# Fitting a nanobody to an archaeal GIY-YIG domain-containing protein

A surface that mixes charged and nonpolar side chains poses a chemical problem: a binder must cover the nonpolar groups while compensating any charges it removes from water. The target here, an archaeal GIY-YIG domain-containing protein, offers such a site, built mostly from loops. All structures and binding effects described below are computed, and none is measured.

Target sequence: MELLEDKMRVWLESAKFVKAIPGVYVLYNRNKDVIYIGESNNLEETFTKYVETEFEGNECKQKTQSYQREFTNNPKERQIQLIEEFKKQSGKLPSCNTEIALETH

Starting nanobody: QVQLQESGGGLVQAGGSLRLSCAASGSISSKNDMGWYRQAPGKQREFVAISYGDIINYAGSVKGRFTISRDNAKNTVYLQMNSLEPEDTAVYYCNVEYRNKDYWGQGTQVTVSA

Computed backbone of the complex, before any changes:
């Protein structure tokens, strides 16, 4: 299931070149399952941190193979809309969105 | 579908200034991001500055020294580079995203001597 109209982008090839613009992103595993729906006020800063720290040690997100992104000046609101749409279609949250509550800081 | 023409590179001493220009062909609007990237010898291409609607962002290493500006009527983006350092030496590339595809210029060389 592709949640965004963006093309599917290979993480290892293009994540480090994502534009420094506010937006939302959707992470996919090798099976093209949605594993995380995120938001950022600067996609480049967020993705650079993910690349440099292996997703800040988040083992769920480390399964990422591909992603989509969408630019918006209202990333938090757009993230909520996408999570609600995914929940209506699949009956559950993406696996890594639920694992945020299980992470230690 | 989009062609980019860069100009303004050259050799300058540390502490000096340069202004880069990049003119884009085609139907570019404020809804298309335009930006500057650079590649130094032996390094990967890195982000420098971007303009998207009212949003302007800079790489941390150039913030406060470089200023991106844009003339949407001329489909042209500029990069004013002040207080140049030898570490700014690179080929500078203009970029625009149009219909989900990135277009790149051929690059312009900036060389900053100590």
């Amino acid at each position: 299931m592709e949640l965004l109209e963006d093309k599917m982008r290979v993480w290892l090839e293009s994540a480090k070149f994502v534009k420094a613009i506010p937006g939302v992103y959707v992470l996919y595993n090798r099976n093209k399952d949605v594993i995380y729906i995120g938001e950022s006020n600067n996609l480049e800063e967020t993705f650079t941190k993910y690349v440099e720290t292996e997703f800040e040690g988040n083992e769920c997100k480390q399964k990422t193979q591909s992603y989509q992104r969408e630019f918006t000046n209202n990333p938090k609101e757009r993230q909520i809309q996408l999570i609600e749409e995914f929940k209506k279609q699949s009956g559950k949250l993406p696996s890594c969105n639920t694992e945020i509550a299980l992470e230690t800081h | 579908q989009v062609q980019l023409q860069e100009s303004g590179g050259g050799l300058v001493q540390a502490g000096g200034s340069l202004r880069l220009s990049c003119a884009a062909s085609g139907s570019i609007s404020s809804k298309n991001d335009m930006g500057w990237y650079r590649q130094a010898p032996g390094k990967q291409r890195e982000f420098v500055a971007i303009s998207y609607g009212d949003i302007i962002n800079y790489a941390g290493s150039v913030k406060g020294r470089f200023t991106i500006s844009r003339d949407n009527a001329k489909n042209t983006v500029y990069l004013q580079m002040n207080s140049l350092e030898p570490e700014d030496t690179a080929v500078y590339y203009c970029n625009v995203e149009y219909r989900n595809k990135d277009y790149w210029g051929q690059g312009t060389q900036v060389t900053v001597s100590a």

Numbering runs sequentially along each chain, without an antibody scheme. Every substitution is in the binder, and each variant is built from and compared with the template, the best design so far.

## p.Asp33Tyr and p.Asp102Glu

Binder residues Asp33 in CDR1 and Asp102 in CDR3 both form salt bridges with target Lys19. With tyrosine and glutamate in their places, the variant comes out far behind in the prediction. It has no reliable placement on the target, perhaps because a ring and a longer acid crowd the lysine.

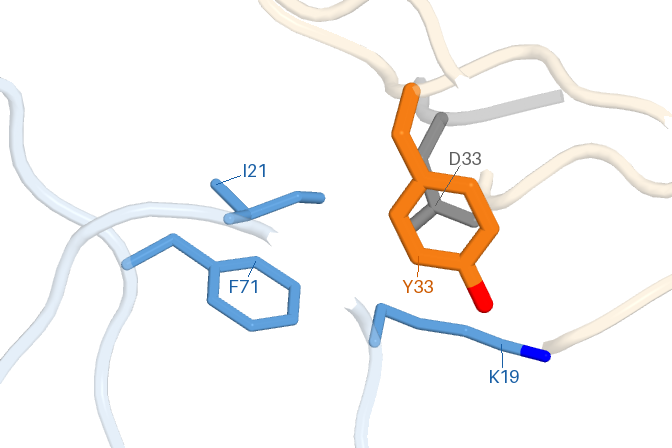
The p.Asp33Tyr substitution, with the old side chain gray, the new one orange, and target Lys19, Ile21 and Phe71 blue. Only one of the repeated predictions is pictured each time, with dashes for its possible hydrogen bonds; the description keeps to bonds found in a majority of the models.

## p.Asp33Tyr and p.Tyr52Phe

Tyrosine again replaces Asp33 beside target Lys19, while CDR2 residue Tyr52, which rests against target Ile21 and Phe71, loses its hydroxyl. By the model, this variant is much less likely to bind. No dependable complex emerges, and the hydroxyl's contribution cannot be separated from the change at 33.

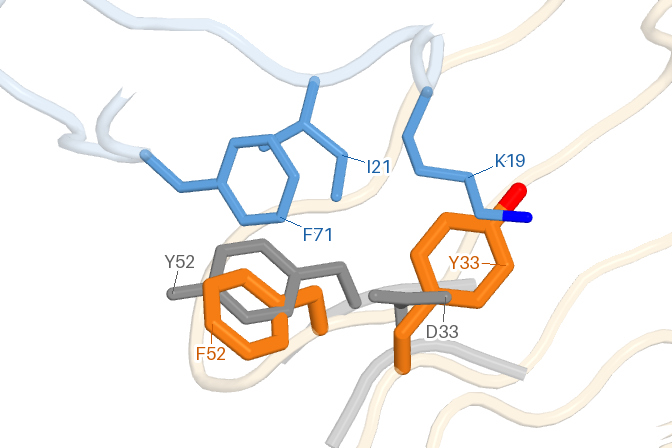
The p.Asp33Tyr and p.Tyr52Phe substitutions beside target Lys19, Ile21 and Phe71.

## p.Asp33Tyr and p.Glu97Leu

This pair removes two acids: Asp33, paired with target Lys19, and CDR3 residue Glu97, paired with target Arg69. The result is far inferior by the score, and its docking is uncertain. Tyr33 is the common suspect so far, although it never appears alone.

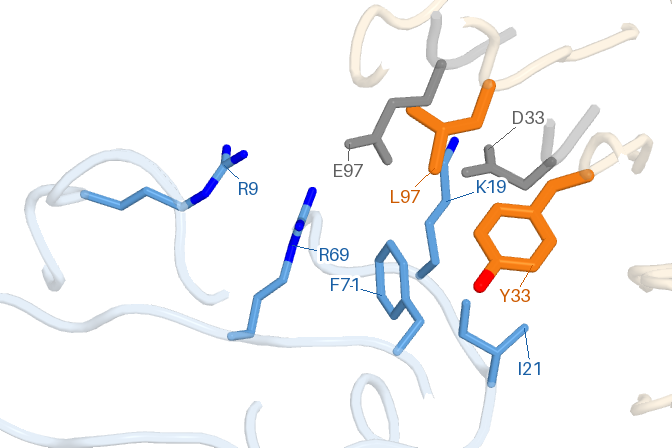
The p.Asp33Tyr and p.Glu97Leu substitutions with target Arg9, Lys19, Ile21, Arg69 and Phe71.

## p.Ile55Val

Ile55 in CDR2 lies against target Pro22 and Asn73, and valine shortens it by one carbon. The prediction puts the variant far behind, without a settled binding geometry. Lost packing may contribute, but the contacts do not explain so large an effect. The starting design remains the template.

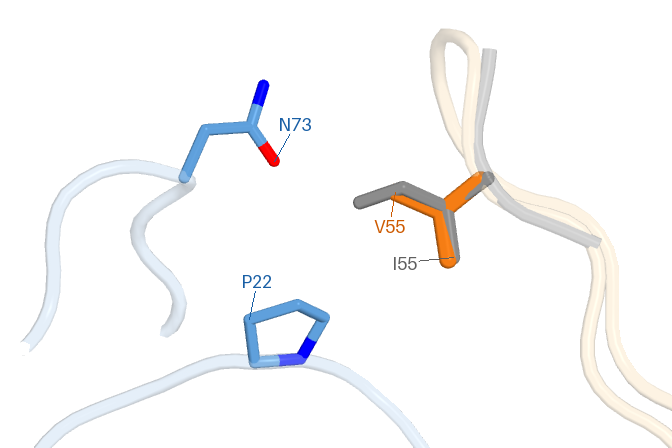
The p.Ile55Val substitution overlaid on the template's pose, near target Pro22 and Asn73.

## p.Tyr52Trp and p.Asn100Ser

Tyr52, against target Ile21 and Phe71, becomes tryptophan, and CDR3 residue Asn100, hydrogen-bonded to target Arg9, becomes serine. This variant is far superior by the score and becomes the template.

Trp52 keeps both contacts and also reaches target Thr72. Ser100 lies against target Lys7 and makes a backbone hydrogen bond with it, while binder Glu97 now sits near the like-charged target Asp6. The broader ring and adjusted loop contacts plausibly outweigh that repulsion, though neither substitution can be credited separately.

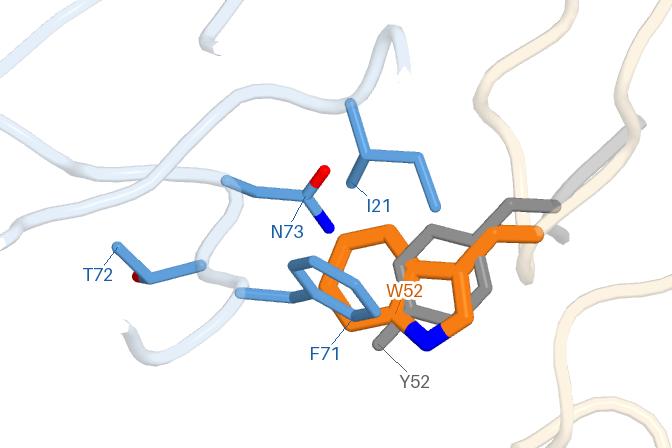
The p.Tyr52Trp substitution with target Ile21, Phe71, Thr72 and Asn73.

## p.Ile55Val alongside Trp52 and Ser100

In this template Ile55 touches target Pro22, and valine again replaces it. The variant is much less likely to bind, by the model, and finds no convincing orientation. Trp52 and Ser100 apparently do not suffice to offset the shorter side chain.

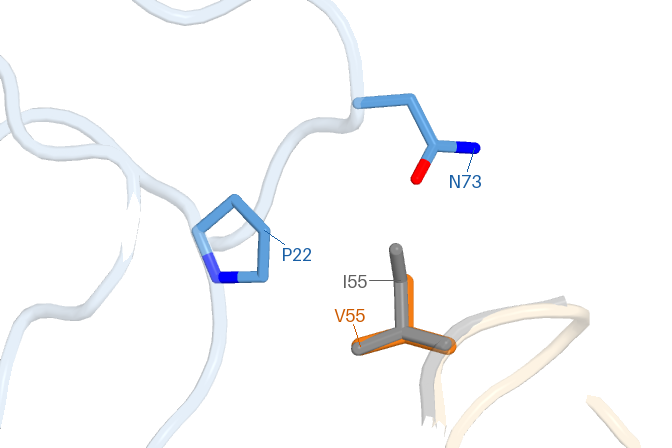
The p.Ile55Val substitution superimposed on the template's pose, with target Pro22 and Asn73.

## p.Asp33Trp and p.Asn95Trp

Tryptophans replace Asp33, which now touches target Ile21 as well as Lys19, and CDR3 residue Asn95, which hydrogen-bonds to that lysine. The pair falls far behind in the prediction and yields no trustworthy interface. There is probably too little room around the lysine for two indole rings.

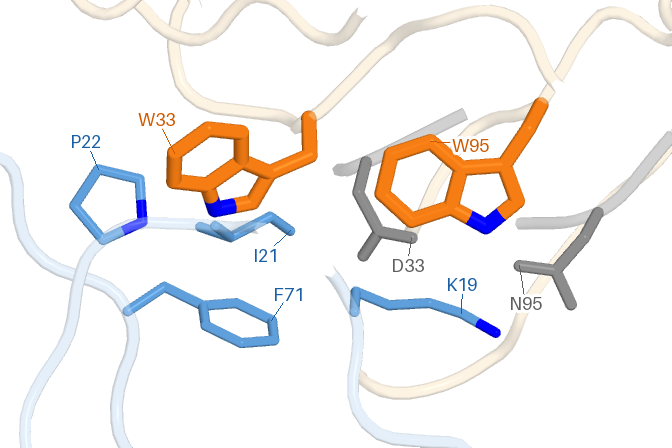
The p.Asp33Trp and p.Asn95Trp substitutions among target Lys19, Ile21, Pro22 and Phe71.

## p.Trp52Tyr and p.Ile55Leu

Trp52, covering target Ile21, Phe71 and Thr72, reverts to tyrosine, and Ile55, on target Pro22, becomes leucine. By the score, the variant is markedly inferior. Its placement is unresolved, but a smaller ring and a shifted branch point could both loosen CDR2 packing.

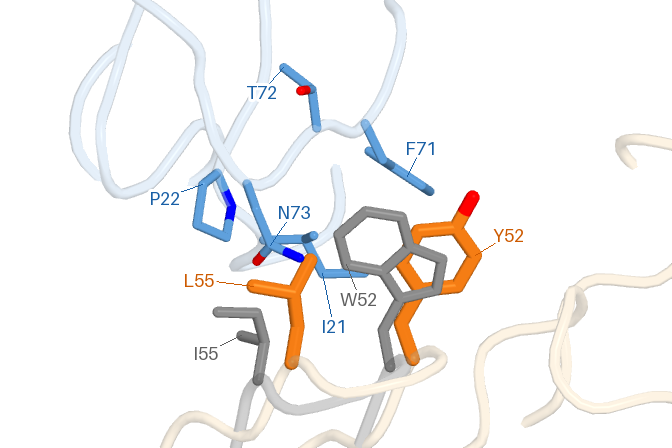
The p.Trp52Tyr and p.Ile55Leu substitutions with target Ile21, Pro22, Phe71, Thr72 and Asn73.

## p.Ile50Phe and p.Asn95Asp

Ile50 in CDR2 fits against target Lys19, Ala20 and Ile21, and binder Asn95 hydrogen-bonds to the same lysine. Phenylalanine and aspartate at these positions leave the nanobody far less likely to bind, by the model. No clear complex forms. Aspartate could in principle pair with the lysine, so the rigid ring or the cost of burying another charge may be responsible.

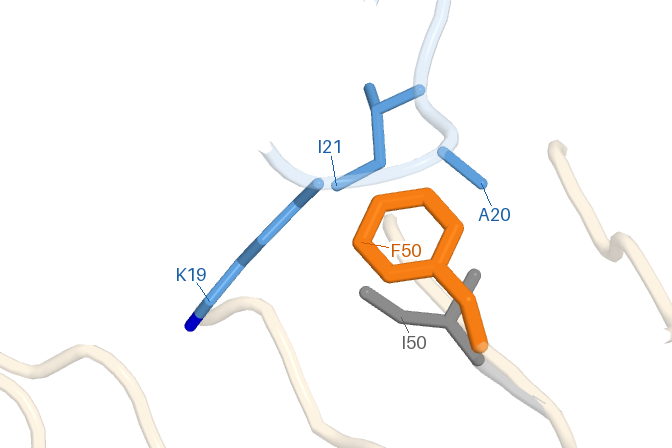
The p.Ile50Phe substitution overlaid on the template's pose, beside target Lys19, Ala20 and Ile21.

## p.Asp33Leu and p.Asn57Arg

Leucine replaces Asp33 at target Lys19 and Ile21, and arginine replaces CDR2 residue Asn57, which hydrogen-bonds to the backbone of target Ala20. The variant comes out behind in the prediction.

Leu33 gives up the salt bridge but touches target Lys19, Ile21 and Phe71, and Arg57 keeps the backbone bond. Elsewhere, binder Ile50 loses target Lys19, and binder Glu97 parts from target Arg9 and Asp6. The larger side chains may unsettle their neighbors.

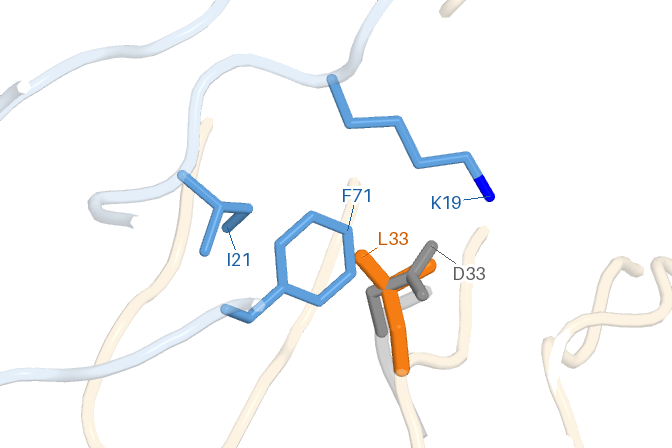
The p.Asp33Leu substitution with target Lys19, Ile21 and Phe71.

## p.Asp33Ala

Asp33, with its salt bridge to target Lys19 and contact with Ile21, is now cut back to alanine. The variant is more likely to bind, by the model, and is carried forward.

Ala33 still touches the lysine. Binder Glu97 loses its own salt bridge to target Lys19 but settles against that residue and Phe71. The acid at 33 is therefore dispensable in the prediction, perhaps because a small neutral residue relieves crowding among the binder's carboxylates.

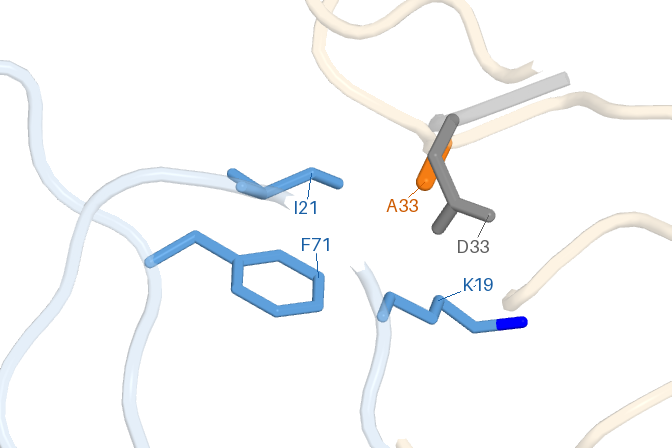
The p.Asp33Ala substitution beside target Lys19, Ile21 and Phe71.

## p.Ala33Trp

Ala33, touching target Lys19, grows into tryptophan. This proves far inferior by the score, with no reliable docking. Because the substitution stands alone, it is the clearest evidence that position 33 lacks room for a large ring, a reading that also fits the tyrosine variants.

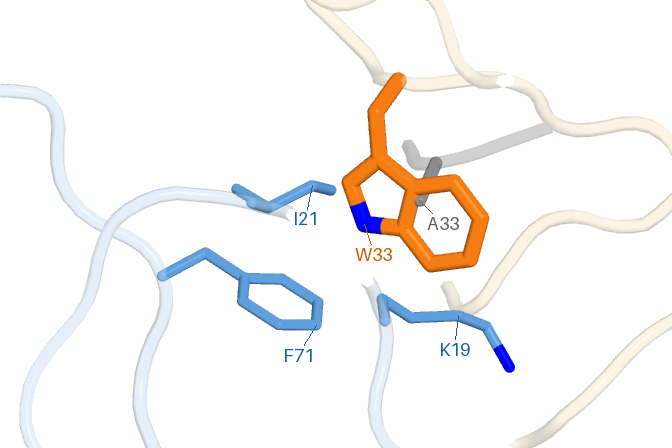
The p.Ala33Trp substitution near target Lys19, Ile21 and Phe71.

## p.Ile55Val and p.Lys101Glu

Valine replaces Ile55 on target Pro22, and glutamate replaces CDR3 residue Lys101, which has no persistent target contact. The pair comes out ahead in the prediction, and both enter the template.

Val55 retains the proline contact, while Glu101 lies against target Lys7 and forms a salt bridge with it. Since valine alone fared poorly twice, the charge reversal is the likelier source of the gain. However, this template also carries Ala33, so the comparison is imperfect.

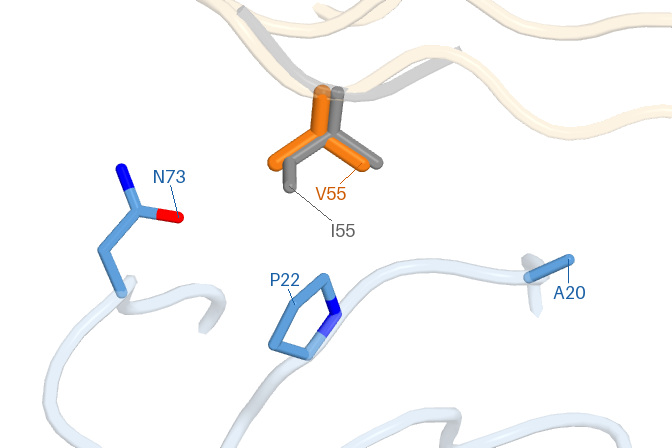
The p.Ile55Val substitution with target Ala20, Pro22 and Asn73.

## p.Asn57Asp and p.Ser100Ile

Asn57 bonds to the backbone of target Ala20. Binder Ser100 now hydrogen-bonds to target Asp6, touches Lys7 and makes a backbone hydrogen bond with Arg9. Substituting aspartate and isoleucine makes the variant much less likely to bind, by the model, and leaves its position undefined. Neither new side chain can donate a hydrogen bond, which may explain the loss.

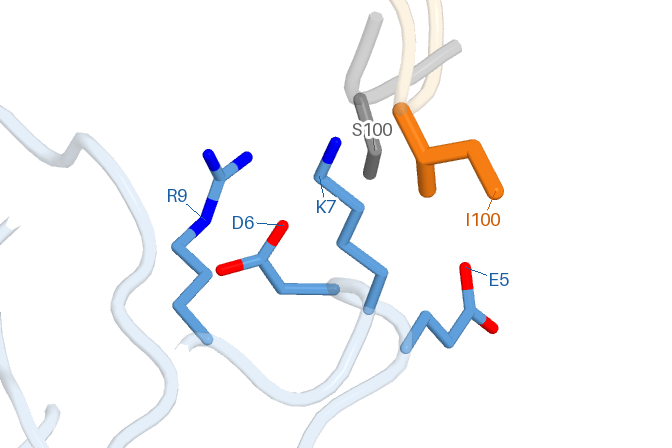
The p.Ser100Ile substitution overlaid on the template's pose, with target Glu5, Asp6, Lys7 and Arg9.

## p.Ile50Trp and p.Val55Ala

Ile50, against target Lys19, Ala20 and Ile21, is enlarged, while Val55, against target Pro22, is trimmed. The prediction places this variant far behind and gives no firm arrangement. Tryptophan may overfill one space while alanine underfills the other.

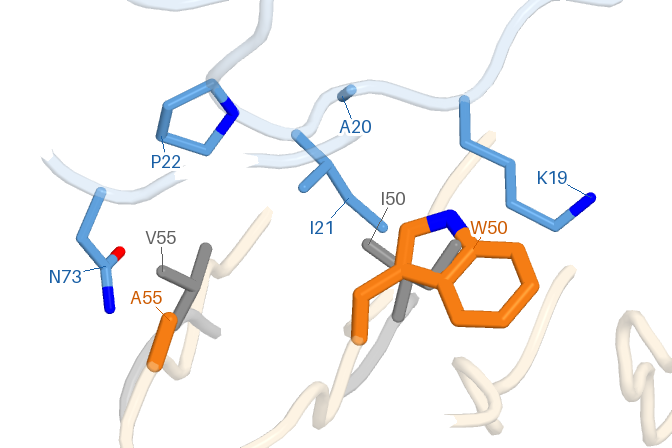
The p.Ile50Trp and p.Val55Ala substitutions with target Lys19, Ala20, Ile21, Pro22 and Asn73.

## p.Trp52Ile and p.Ser100Asp

Isoleucine replaces Trp52 over target Ile21, Phe71 and Thr72, and aspartate replaces Ser100 beside target Asp6, Lys7 and Arg9. The combination is greatly inferior by the score. With no dependable complex to inspect, lost aromatic surface and repulsion from target Asp6 remain possible causes.

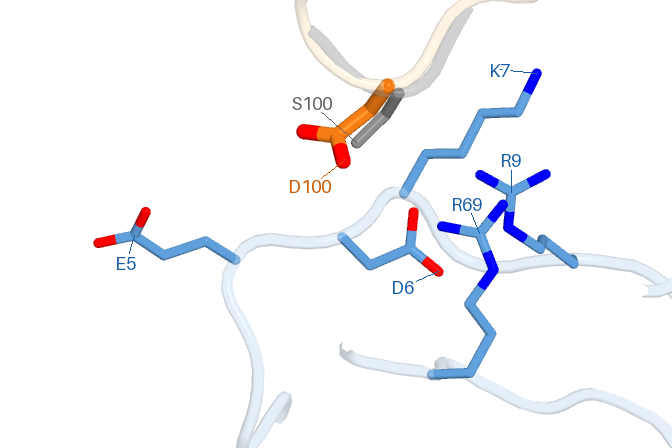
The p.Ser100Asp substitution superimposed on the template's pose, with target Glu5, Asp6, Lys7, Arg9 and Arg69.

## p.Asn57Asp and p.Asp102Asn

Asn57, bonded to the backbone of target Ala20, gains a charge, while Asp102, paired with target Lys19, loses one. By the model, binding is far less likely.

Asp57 touches the alanine without hydrogen-bonding to it, and Asn102 holds the lysine through a hydrogen bond instead of a salt bridge. Both substitutions nearly preserve shape, so the loss probably reflects polar chemistry at one or both positions.

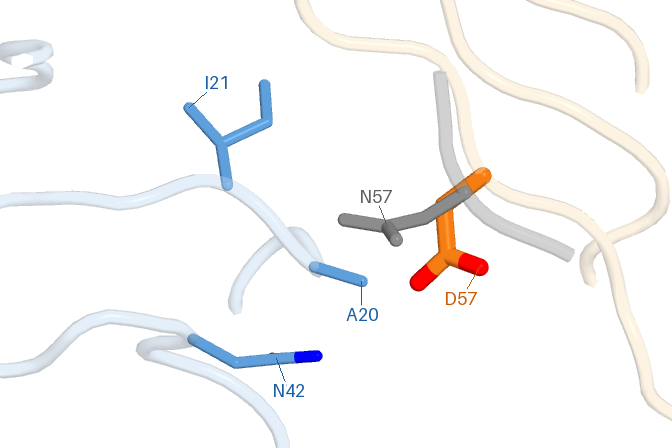
The p.Asn57Asp substitution near target Ala20, Ile21 and Asn42.

## p.Trp52Gln and p.Asn57Phe

Trp52, on target Ile21, Phe71 and Thr72, becomes glutamine, and Asn57, at the backbone of target Ala20, becomes phenylalanine. This variant lands far behind in the prediction, with no credible placement. The likely mismatch is twofold: a polar group faces a largely nonpolar patch, and a hydrocarbon ring replaces a hydrogen-bonding amide.

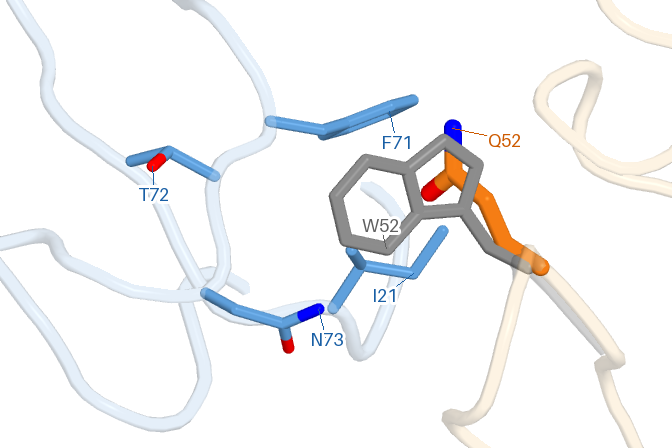
The p.Trp52Gln substitution overlaid on the template's pose, with target Ile21, Phe71, Thr72 and Asn73.

## p.Gly53Gln and p.Tyr98Lys

Neither Gly53 in CDR2 nor Tyr98 in CDR3 maintains contact with the target. With glutamine and lysine in their places, the variant is superior by the score and becomes the template.

Gln53 and its binder neighbor Asp54 both hydrogen-bond to target Asn73. Binder Glu97 gains a salt bridge with target Arg9, approaches Asp6 and no longer packs against Lys19. The added bonds plausibly explain the gain, although Lys98, which has no steady partner, could contribute indirectly.

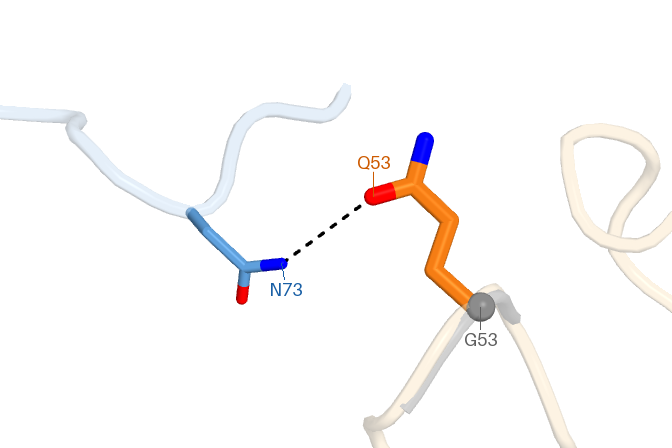
The p.Gly53Gln substitution beside target Asn73.

## The resulting design

The best design overall carries p.Asp33Ala, p.Tyr52Trp, p.Gly53Gln, p.Ile55Val, p.Tyr98Lys, p.Asn100Ser and p.Lys101Glu. It comes out far ahead of the starting nanobody in the prediction, and its interface is modelled with confidence.

Final sequence: QVQLQESGGGLVQAGGSLRLSCAASGSISSKNAMGWYRQAPGKQREFVAISWQDVINYAGSVKGRFTISRDNAKNTVYLQMNSLEPEDTAVYYCNVEKRSEDYWGQGTQVTVSA

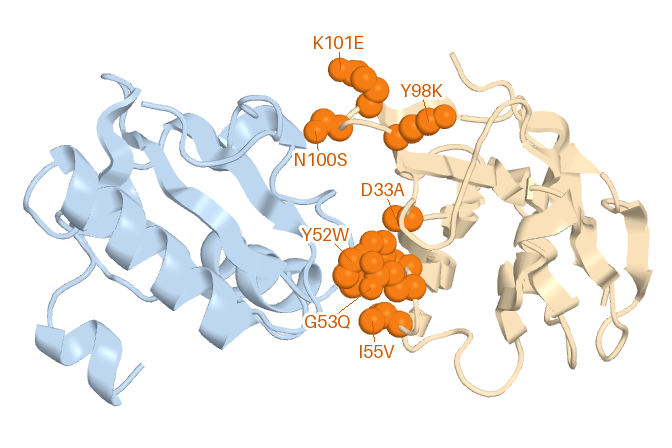
The whole final complex, with the target pale blue, the binder pale orange, and side chains that differ from the start as orange spheres.

## What this target wants from a binder

The predictions favor closely fitted nonpolar packing over target Ala20, Ile21, Pro22 and Phe71. The binder supplies this with framework Phe47, an aliphatic Ile50, a broad aromatic Trp52 and a branched side chain at 55, where valine succeeds only in designs that also carry Ala33 and Glu101.

Around target Lys19, they favor a small residue at binder position 33, with Asn95, Glu97 and Asp102 as polar partners. Glu97 also pairs with target Arg9 and Arg69, and an acid at 101 meets target Lys7. Hydrogen bonds complete the interface: Asn57 to the backbone of target Ala20, Gln53 and Asp54 to target Asn73, and a small, neutral Ser100 to target Asp6 and Arg9.

The clearest thing to avoid is a large ring at 33. On the weaker evidence of paired substitutions, the predictions also disfavor aromatics at 50, smaller replacements for Trp52, aspartate or phenylalanine at 57, isoleucine or aspartate at 100, and removal of the charge at 97 or 102.